Side-chain replacements in an antibody Fv against CcmE

The starting design was an antibody Fv that sat across loops, strands and a helical stretch of the cytochrome c-type biogenesis protein CcmE from Pentapetalae, mostly through its heavy chain. All structures and effects on binding described here were computed, not measured.

Target: MVFYVTPTDAMEQNKANPRKTKFRLGGLVLEGSVVQPASSPEMEFVVTDLITDILVRYKGALPDLFREGHSVVVEGFVRPNVFFSATEVLAKHDEKYMPGEVAAAIEKNKKKLEEDKEEGSAALAVADEKK

Starting design: VH: QVQLVQSGAEVKKPGASVKVSCKAFGYTFTRYPMHWVRQAPGQGLEWVGWIAPRIGITRYAQKFQGRVTMTRDTSISTAYMELSRLRSDDTAVYYCARASSSSAVAMGSWGQGTMVTVSS VL: DIQMTQSPSSVSASVGDRVTIACQASQYISDYLNWYQQRPGKAPQLLIYAASNLHSGVPSRFSGSGSGTDFTLTINSLQPEDFATYYCQQYTSGTSTFGGGTKLEIK

Structure prediction before any mutation:
């Protein structure tokens, strides 16, 4: 009954056939994205699979194990203004937290990100020893 | 190789606006947040804000709320920072910096800086 | 906003010395703290992220420790190229703040 997708799959499916029932979105909380806007009772954060980002809005308490940069599952709907309206945020200790296929997709994208890291790394001592 | 190339130095009068550009090379532009940091002459670093380029989500330091706008054009891999109602104490070098692949809140690759001088 | 206090504001040391730089947050920030080096006339460069993780390419003589509110950067066996200003940076709740900097002068 519960359908789990990545941000990329959720946005592709929403374009083709918007869901009418709740589903679960699995990804990472983008570090730095969690805020409580002064003008809203809802907090905001970004969930990413490192290819696609979705803005999430949620009213309620975050689970104790929620952490920026770490895995998250949110349950709710994609809204017409291209944000995810979450009714529930799930923590790591949930028994069926994230399906292996969703986790594997995120891990694959992480490896691509690490390849880019080597291209962008700063070698402070090495760079300064150029004679 | 990751490279961030910023627009050239600017001299502005108080009350004007400035828009600094940062063109990214050597990586997939939309996968990494872009930070903006400034440094007044002889002073320390000051974080201005960041933008997540895929969907344009921004976060600004409270000091700059209402005066700064960060945007991007993903078709040319370029981030922008616009600062309005300039004052003499906005005189600084403005850096763009790409998030580290290990942490989106750490700044791993930096542009060369853009000097903005606000003179009365 | 969270205030970041760095100490000392400057330090002189000799090549080979062990130098420790402190950074204190005005409230709990877990391990959301990064360290940067800035040489004169250059852009800053990332040294350490998440309090203790060495950025790729940074020499192992640099290390970071701490959690909560009190953090340190340690340079073991100081080298001449370590002459620079060092900054801590916190990030919580959608904002970031740098410390005031510590200027390291080599005797």
């Amino acid at each position: 009954m519960v359908f789990y997708v990545t941000p990329t799959d959720a946005m592709e499916q929403n374009k083709a056939n918007p869901r009418k029932t709740k589903f679960r979105l699995g990804g990472l909380v983008l570090e730095g994205s969690v805020v409580q806007p002064a003008s809203s009772p809802e907090m905001e954060f970004v969930v990413t699979d490192l290819i696609t980002d979705i803005l999430v809005r949620y009213k309620g308490a975050l689970p104790d194990l929620f952490r920026e940069g770490h895995s998250v599952v949110v349950e709710g709907f994609v809204r017409p203004n291209v944000f995810f309206s979450a009714t529930e945020v799930l923590a790591k200790h949930d028994e069926k937290y994230m399906p292996g296929e969703v986790a594997a997709a995120i891990e694959k994208n992480k490896k691509k990100l690490e390849e880019d890291k080597e291209e962008g790394s700063a070698a402070l001592a090495v760079a300064d020893e150029k004679k | 190789q990751v490279q961030l190339v910023q627009s050239g130095a600017e001299v502005k009068k108080p009350g004007a606006s400035v828009k600094v550009s940062c063109k990214a090379f050597g990586y997939t532009f939309t996968r990494y947040p872009m930070h903006w940091v400034r440094q007044a002459p002889g002073q320390g670093l000051e974080w201005v804000g960041w933008i997540a380029p895929r969907i344009g989500i921004t976060r600004y330091a409270q000091k700059f709320q209402g005066r700064v706008t960060m945007t991007r054009d993903t078709s040319i891999s370029t981030a922008y920072m616009e600062l309005s109602r300039l004052r003499s104490d906005d005189t600084a070098v403005y850096y763009c910096a790409r998030a580290s692949s290990s942490s989106a809140v750490a700044m791993g690759s930096w542009g060369q800086g853009t000097m903005v001088t606000v003179s009365s | 906003d969270i205030q970041m206090t760095q100490s000392p504001s400057s330090v002189s040391a000799s090549v080979g010395d062990r130098v420790t730089i402190a950074c204190q947050a005005s409230q709990y920030i877990s391990d959301y703290l990064n360290w940067y080096q800035q040489r004169p006339g250059k852009a800053p460069q990332l040294l350490i992220y998440a309090a203790s993780n060495l950025h790729s390419g940074v020499p192992s003589r640099f290390s970071g420790s701490g959690s909560g509110t009190d953090f340190t950067l340690t340079i073991n066996s100081l080298q001449p190229e370590d002459f620079a200003t060092y900054y801590c940076q916190q990030y919580t709740s959608g904002t970031s703040t740098f410390g005031g900097g510590t200027k390291l002068e080599i005797k």

Numbering runs sequentially along each chain. In CDR-H2, heavy Trp50 and Arg59 lay along target Leu30 to Val35, while heavy Ile55 rested on target Asp53. CDR-H3 gathered around target Glu31, and CDR-H1 reached target Lys112, Leu113 and Asp116. Each mutant was made from and compared with the reference, the best design up to that point.

The first mutant combined light Tyr32→Asn and Tyr91→Phe. Light Tyr32 grazed target Arg67 and Glu68, and light Tyr91 hydrogen-bonded to the backbone of target Gly32. Under these replacements, predicted affinity hardly moved, and the reference stayed. The asparagine made no steady contact, while the phenylalanine still lay against the glycine, suggesting that the missing hydroxyl was dispensable here.

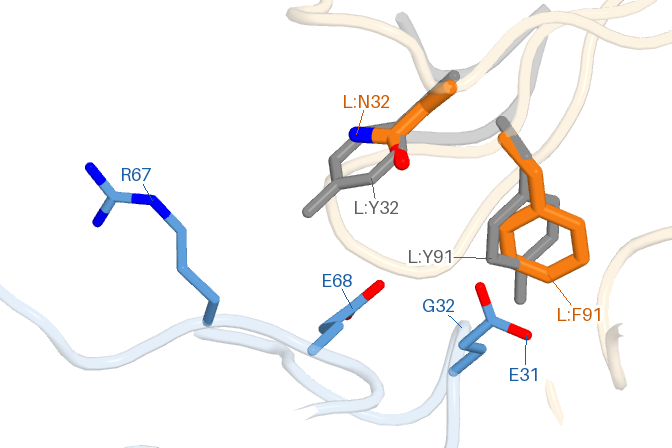
Light Tyr91→Phe and Tyr32→Asn near target Gly32, Arg67 and Glu68, with old side chains gray, new ones orange and target residues blue. The close-ups each come from a single predicted structure, whose polar contacts are dashed; the discussion ignores those that don't recur across predictions.

Next came heavy Arg59→Ser and Ser102→Gly. The arginine bonded to the backbone of target Ser33 and touched Val35; the original serine brushed target Glu31 and Lys117. The outcome was a large predicted loss of binding. No reliable pose emerged, but serine probably could not match the arginine's reach, and glycine may have loosened CDR-H3.

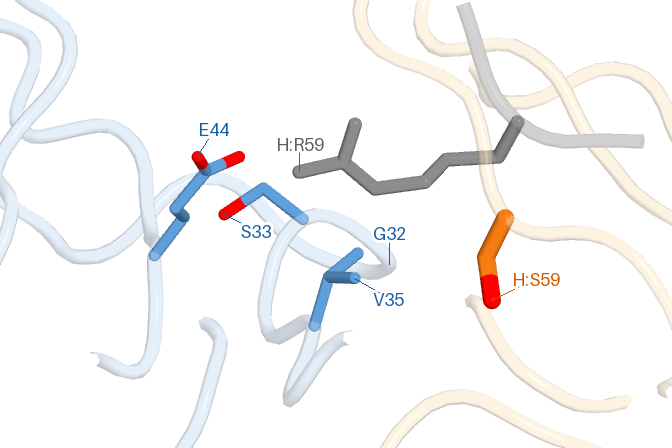
Heavy Arg59→Ser beside target Ser33, Val35 and Glu44.

Heavy Arg31→Lys and Ser109→Asn replaced an arginine lying against target Lys112 and a serine without steady target contact. This mutant showed reduced binding in the prediction. Its placement was uncertain, so the contacts offered no explanation.

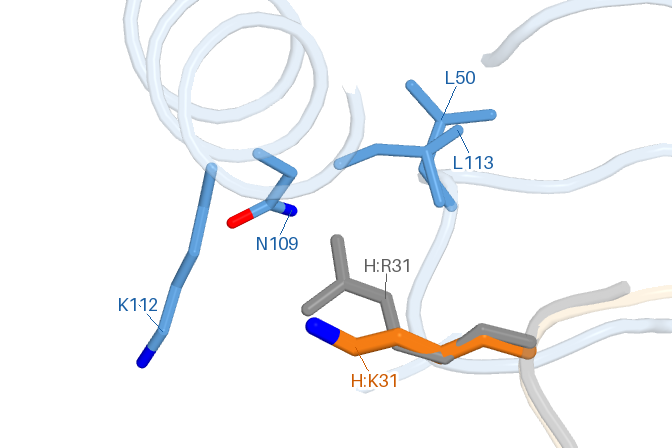
Heavy Arg31→Lys near target Lys112 and Leu113.

Light Tyr32→Phe and Ser56→Gly altered two glancing contacts, the first with target Arg67 and Glu68, the second with target Lys117, Ser121 and Ala122. The calculation placed this mutant below the reference. It gave no dependable pose; added flexibility in CDR-L2 was one possible cause.

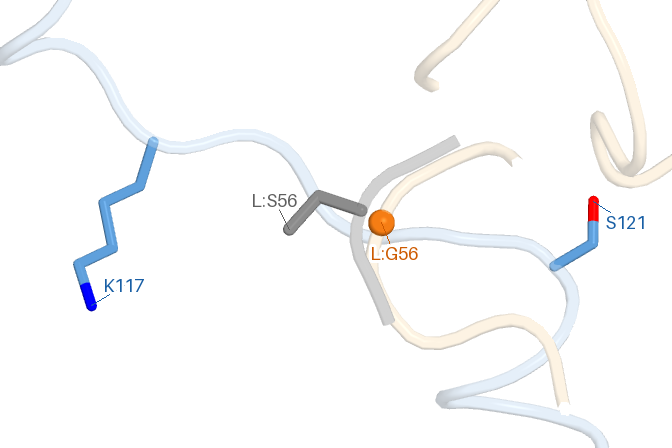
Light Ser56→Gly near target Lys117 and Ser121.

Heavy Gly26→His came with heavy Trp50→Ser. The glycine had no steady partner, whereas the tryptophan covered target Leu30, Gly32 and Ser33. For this mutant, binding was expected to be far weaker than the reference's. The pose was unresolved, but losing the broad indole surface seemed the likelier cause.

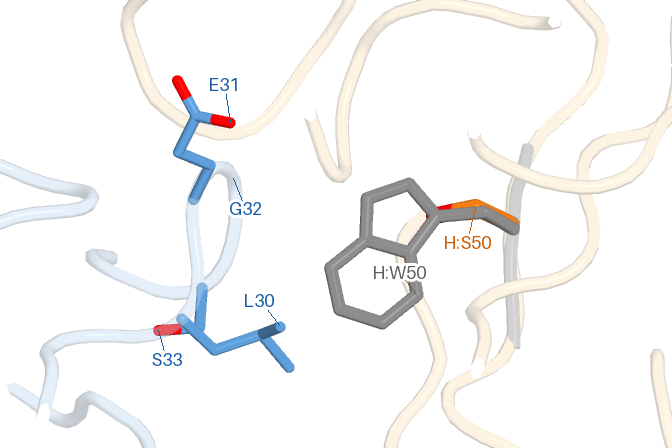
Heavy Trp50→Ser, overlaid on the reference pose, beside target Leu30, Gly32 and Ser33.

Heavy Tyr32→Glu and Arg59→Lys changed two hydrogen-bonding residues: the tyrosine engaged target Asp116 and the Leu113 backbone, and the arginine the backbone of target Ser33. With both introduced, modelled binding was much looser. No trustworthy pose remained. Glutamate may have repelled the aspartate, and lysine may have substituted poorly for the arginine's flat guanidinium group.

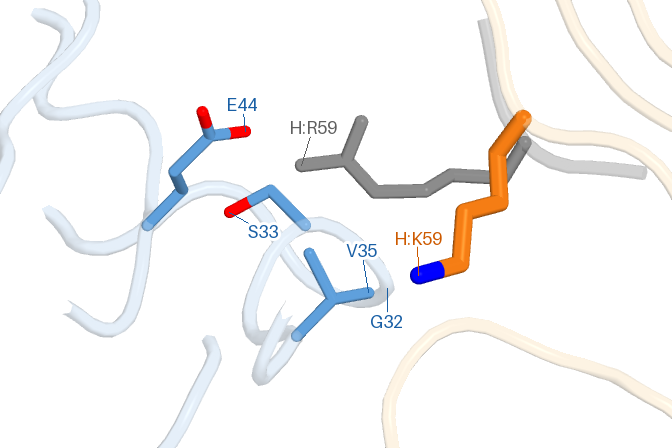
Heavy Arg59→Lys, overlaid on the reference pose, near target Ser33, Val35 and Glu44.

Heavy Ile55→Lys and Val105→His replaced branched side chains resting on target Asp53 and Glu31, respectively. Under this pair, predicted affinity fell sharply. The Fv could not be placed with confidence. Despite the acidic neighbours, compact nonpolar packing may have mattered more than a chance at charge pairing.

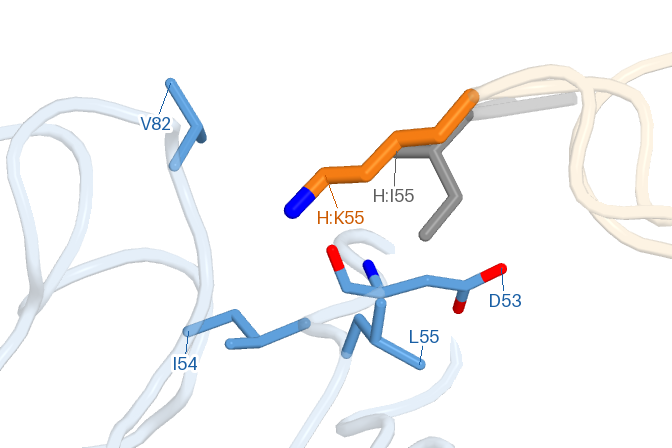
Heavy Ile55→Lys, overlaid on the reference pose, beside target Asp53 and Leu55.

Heavy Ser101→Arg was paired with light Ser93→Arg. The heavy-chain serine touched target Leu113 and Lys117, while the light-chain one skimmed target Val34. The outcome was a predicted gain in binding, and this mutant became the reference. Heavy Arg101 lay against target Leu113 and Glu114, hydrogen-bonded to the latter's backbone, and bonded through its own backbone to target Glu118. Light Arg93 still only skimmed the valine. Arginine's reach into an acidic stretch probably explained the gain, though neither replacement was tested alone.

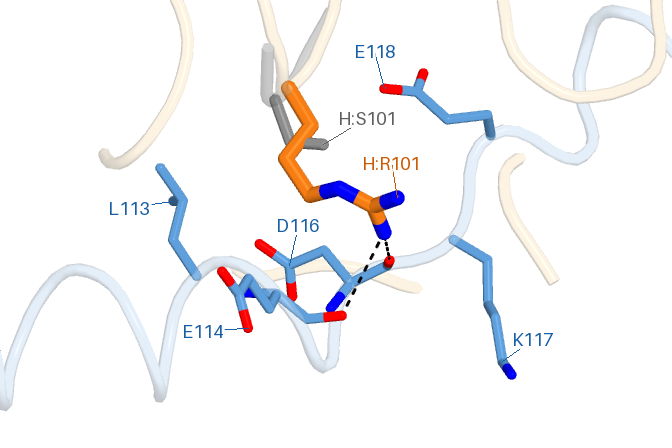
Heavy Ser101→Arg among target Leu113, Glu114 and Glu118.

On that background came light Tyr32→Leu and Gly94→Tyr. The original tyrosine now leaned on target Arg67, and the glycine shared a backbone hydrogen bond with target Val34. The mutant showed greatly reduced predicted binding. The leucine found no steady partner, the new tyrosine touched target Val35, and the pose shifted, losing both the backbone bond and the salt bridge from light Asp31 to target Arg67. A bulky ring perhaps prevented the close approach that glycine allowed.

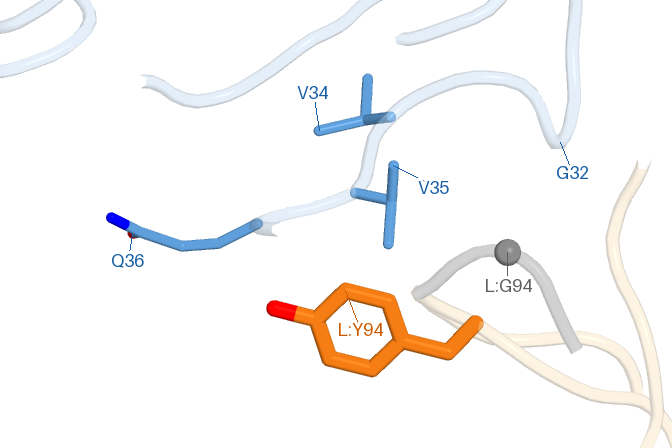
Light Gly94→Tyr beside target Val34 and Val35.

Heavy Ile55→Tyr and Ser109→Asn changed the isoleucine on target Asp53 and a serine now grazing target Glu118 to Gly120. The computed ranking put this mutant far below the reference. Without a reliable pose, crowding by the larger ring could only be suspected.

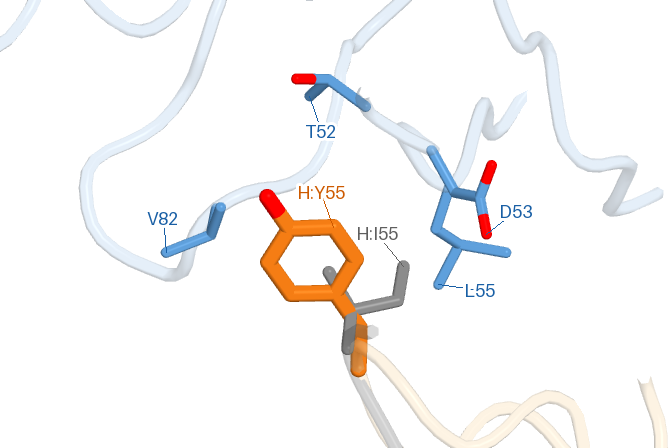
Heavy Ile55→Tyr near target Thr52, Asp53 and Leu55.

Heavy Ile55→Arg and Arg59→Ser exchanged the residues meeting target Asp53 on one side and target Ser33 and Val35 on the other. Here, expected binding was far weaker than the reference's. No convincing pose was found. Both positions had figured in earlier losses, so either replacement could have been responsible.

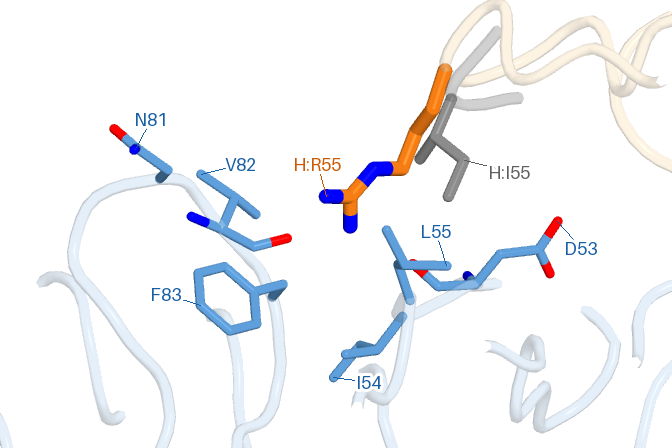
Heavy Ile55→Arg, overlaid on the reference pose, near target Asp53, Leu55 and Val82.

Heavy Pro33→Ile and Ala52→Leu enlarged two residues that scarcely reached target Leu30. With these introduced, predicted binding tightened, and both were carried into a new reference. Each now packed against that leucine, and heavy Leu52 also met target Val46 and Asp53. Fuller hydrophobic packing apparently outweighed the loss of packing between heavy Trp50 and target Gly32, and between light Tyr32 and target Arg67.

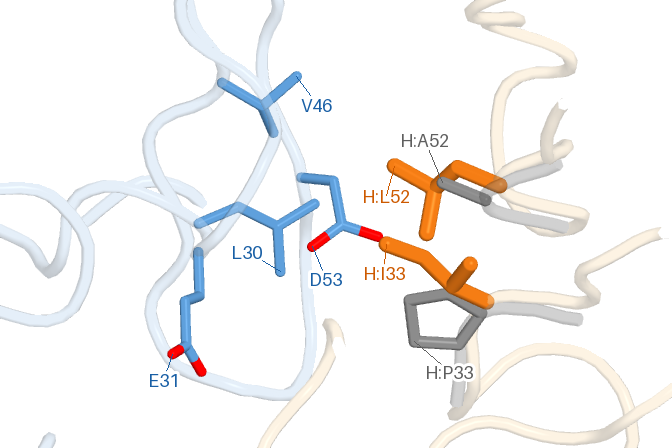
Heavy Ala52→Leu and Pro33→Ile around target Leu30, Val46 and Asp53.

Heavy Arg31→Lys and Tyr32→Leu followed. The arginine, though close to target Lys112, now formed a salt bridge with target Asp116; the tyrosine bonded to the same aspartate and touched target Leu113. Under these replacements, predicted affinity moved downward. The lysine only brushed target Leu113, the new leucine made no steady contact, and heavy Arg98 and Ser100 let go of target Glu118. New light-chain contacts with target Ser121 and Asp128 seemingly could not make up for this polar network.

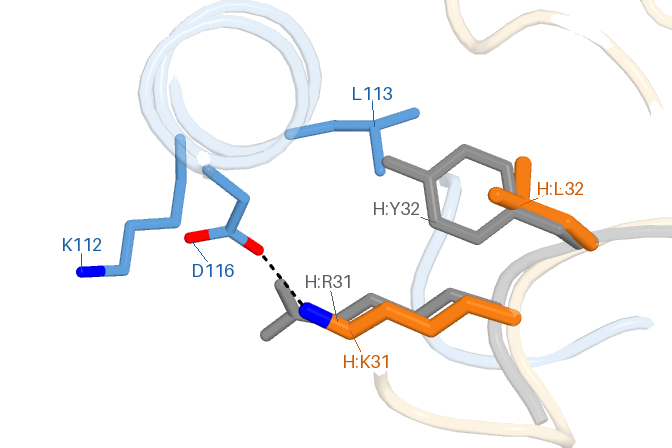
Heavy Arg31→Lys and Tyr32→Leu near target Lys112, Leu113 and Asp116.

Light Ser56→Ile and Tyr91→Arg replaced a serine whose backbone bonded to target Ser121 and the tyrosine on target Gly32. The outcome was a loss of predicted binding. The arginine preserved the tyrosine's contacts, but the isoleucine lost the bond and merely grazed target Glu118, while heavy Ala104 stopped packing against target Glu31. Serine may have suited CDR-L2 better, although the new charge could also have contributed.

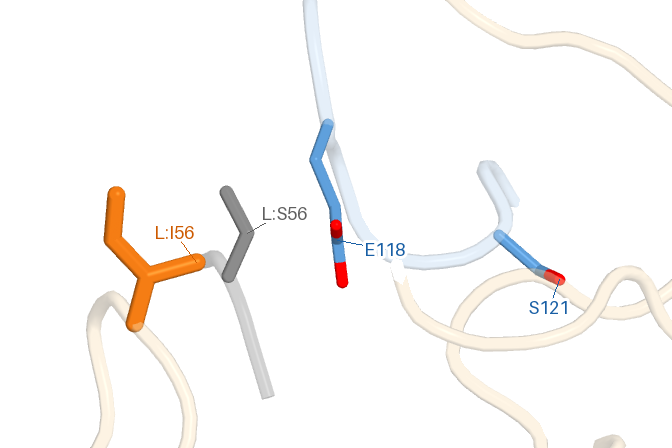
Light Ser56→Ile near target Glu118 and Ser121.

Heavy Ala104→Asn and Val105→Ser put polar groups on two residues packed against target Glu31, the alanine also bonding to it through the backbone. The mutant showed much reduced binding in the model. The asparagine kept both contacts, while the serine traded packing for a backbone hydrogen bond. Light His55 lost its packing on target Ser121, and light Tyr91 its bond to target Gly32. The small nonpolar pair may have helped seat the whole Fv.

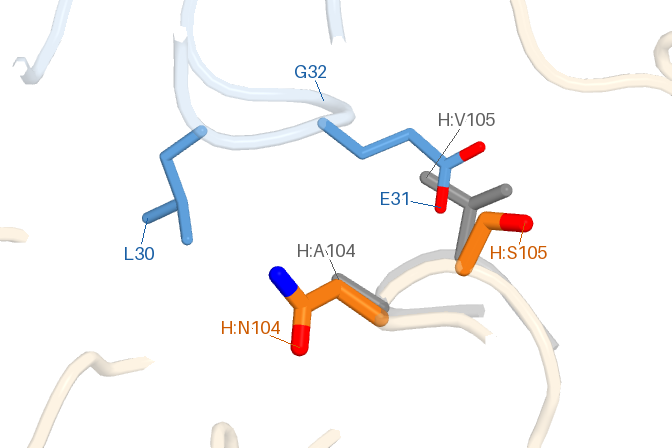
Heavy Ala104→Asn and Val105→Ser beside target Leu30, Glu31 and Gly32.

The best design overall carried heavy Pro33→Ile, Ala52→Leu and Ser101→Arg with light Ser93→Arg. Its predicted binding was far better than the starting design's, and its interface was modelled with moderate confidence.

Final design: VH: QVQLVQSGAEVKKPGASVKVSCKAFGYTFTRYIMHWVRQAPGQGLEWVGWILPRIGITRYAQKFQGRVTMTRDTSISTAYMELSRLRSDDTAVYYCARASRSSAVAMGSWGQGTMVTVSS VL: DIQMTQSPSSVSASVGDRVTIACQASQYISDYLNWYQQRPGKAPQLLIYAASNLHSGVPSRFSGSGSGTDFTLTINSLQPEDFATYYCQQYTRGTSTFGGGTKLEIK

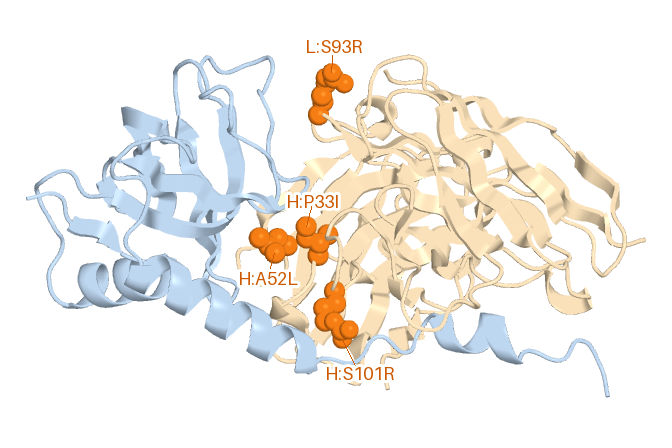
The final complex, with the target pale blue, the Fv pale orange and side chains that differ from the start as orange spheres.

Against this target, the predictions favored hydrophobic bulk around target Leu30 and Val46, supplied by heavy Ile33 and Leu52, with heavy Trp50 alongside on target Ser33. They favored compact nonpolar residues, heavy Ile55, Ala104 and Val105, against target Asp53 and Glu31. Long hydrogen-bond donors suited the other sites: heavy Arg31, Tyr32 and Arg101 along target Leu113 to Glu118, and heavy Arg59 at target Ser33 and Glu44.

Because replacements came in pairs, each single-position preference remained an inference. With that caution, the predictions argued against shrinking heavy Trp50 or Arg59, replacing heavy Tyr32 or light Ser56, putting a basic or aromatic residue at heavy position 55, making heavy Val105 polar, or enlarging light Gly94.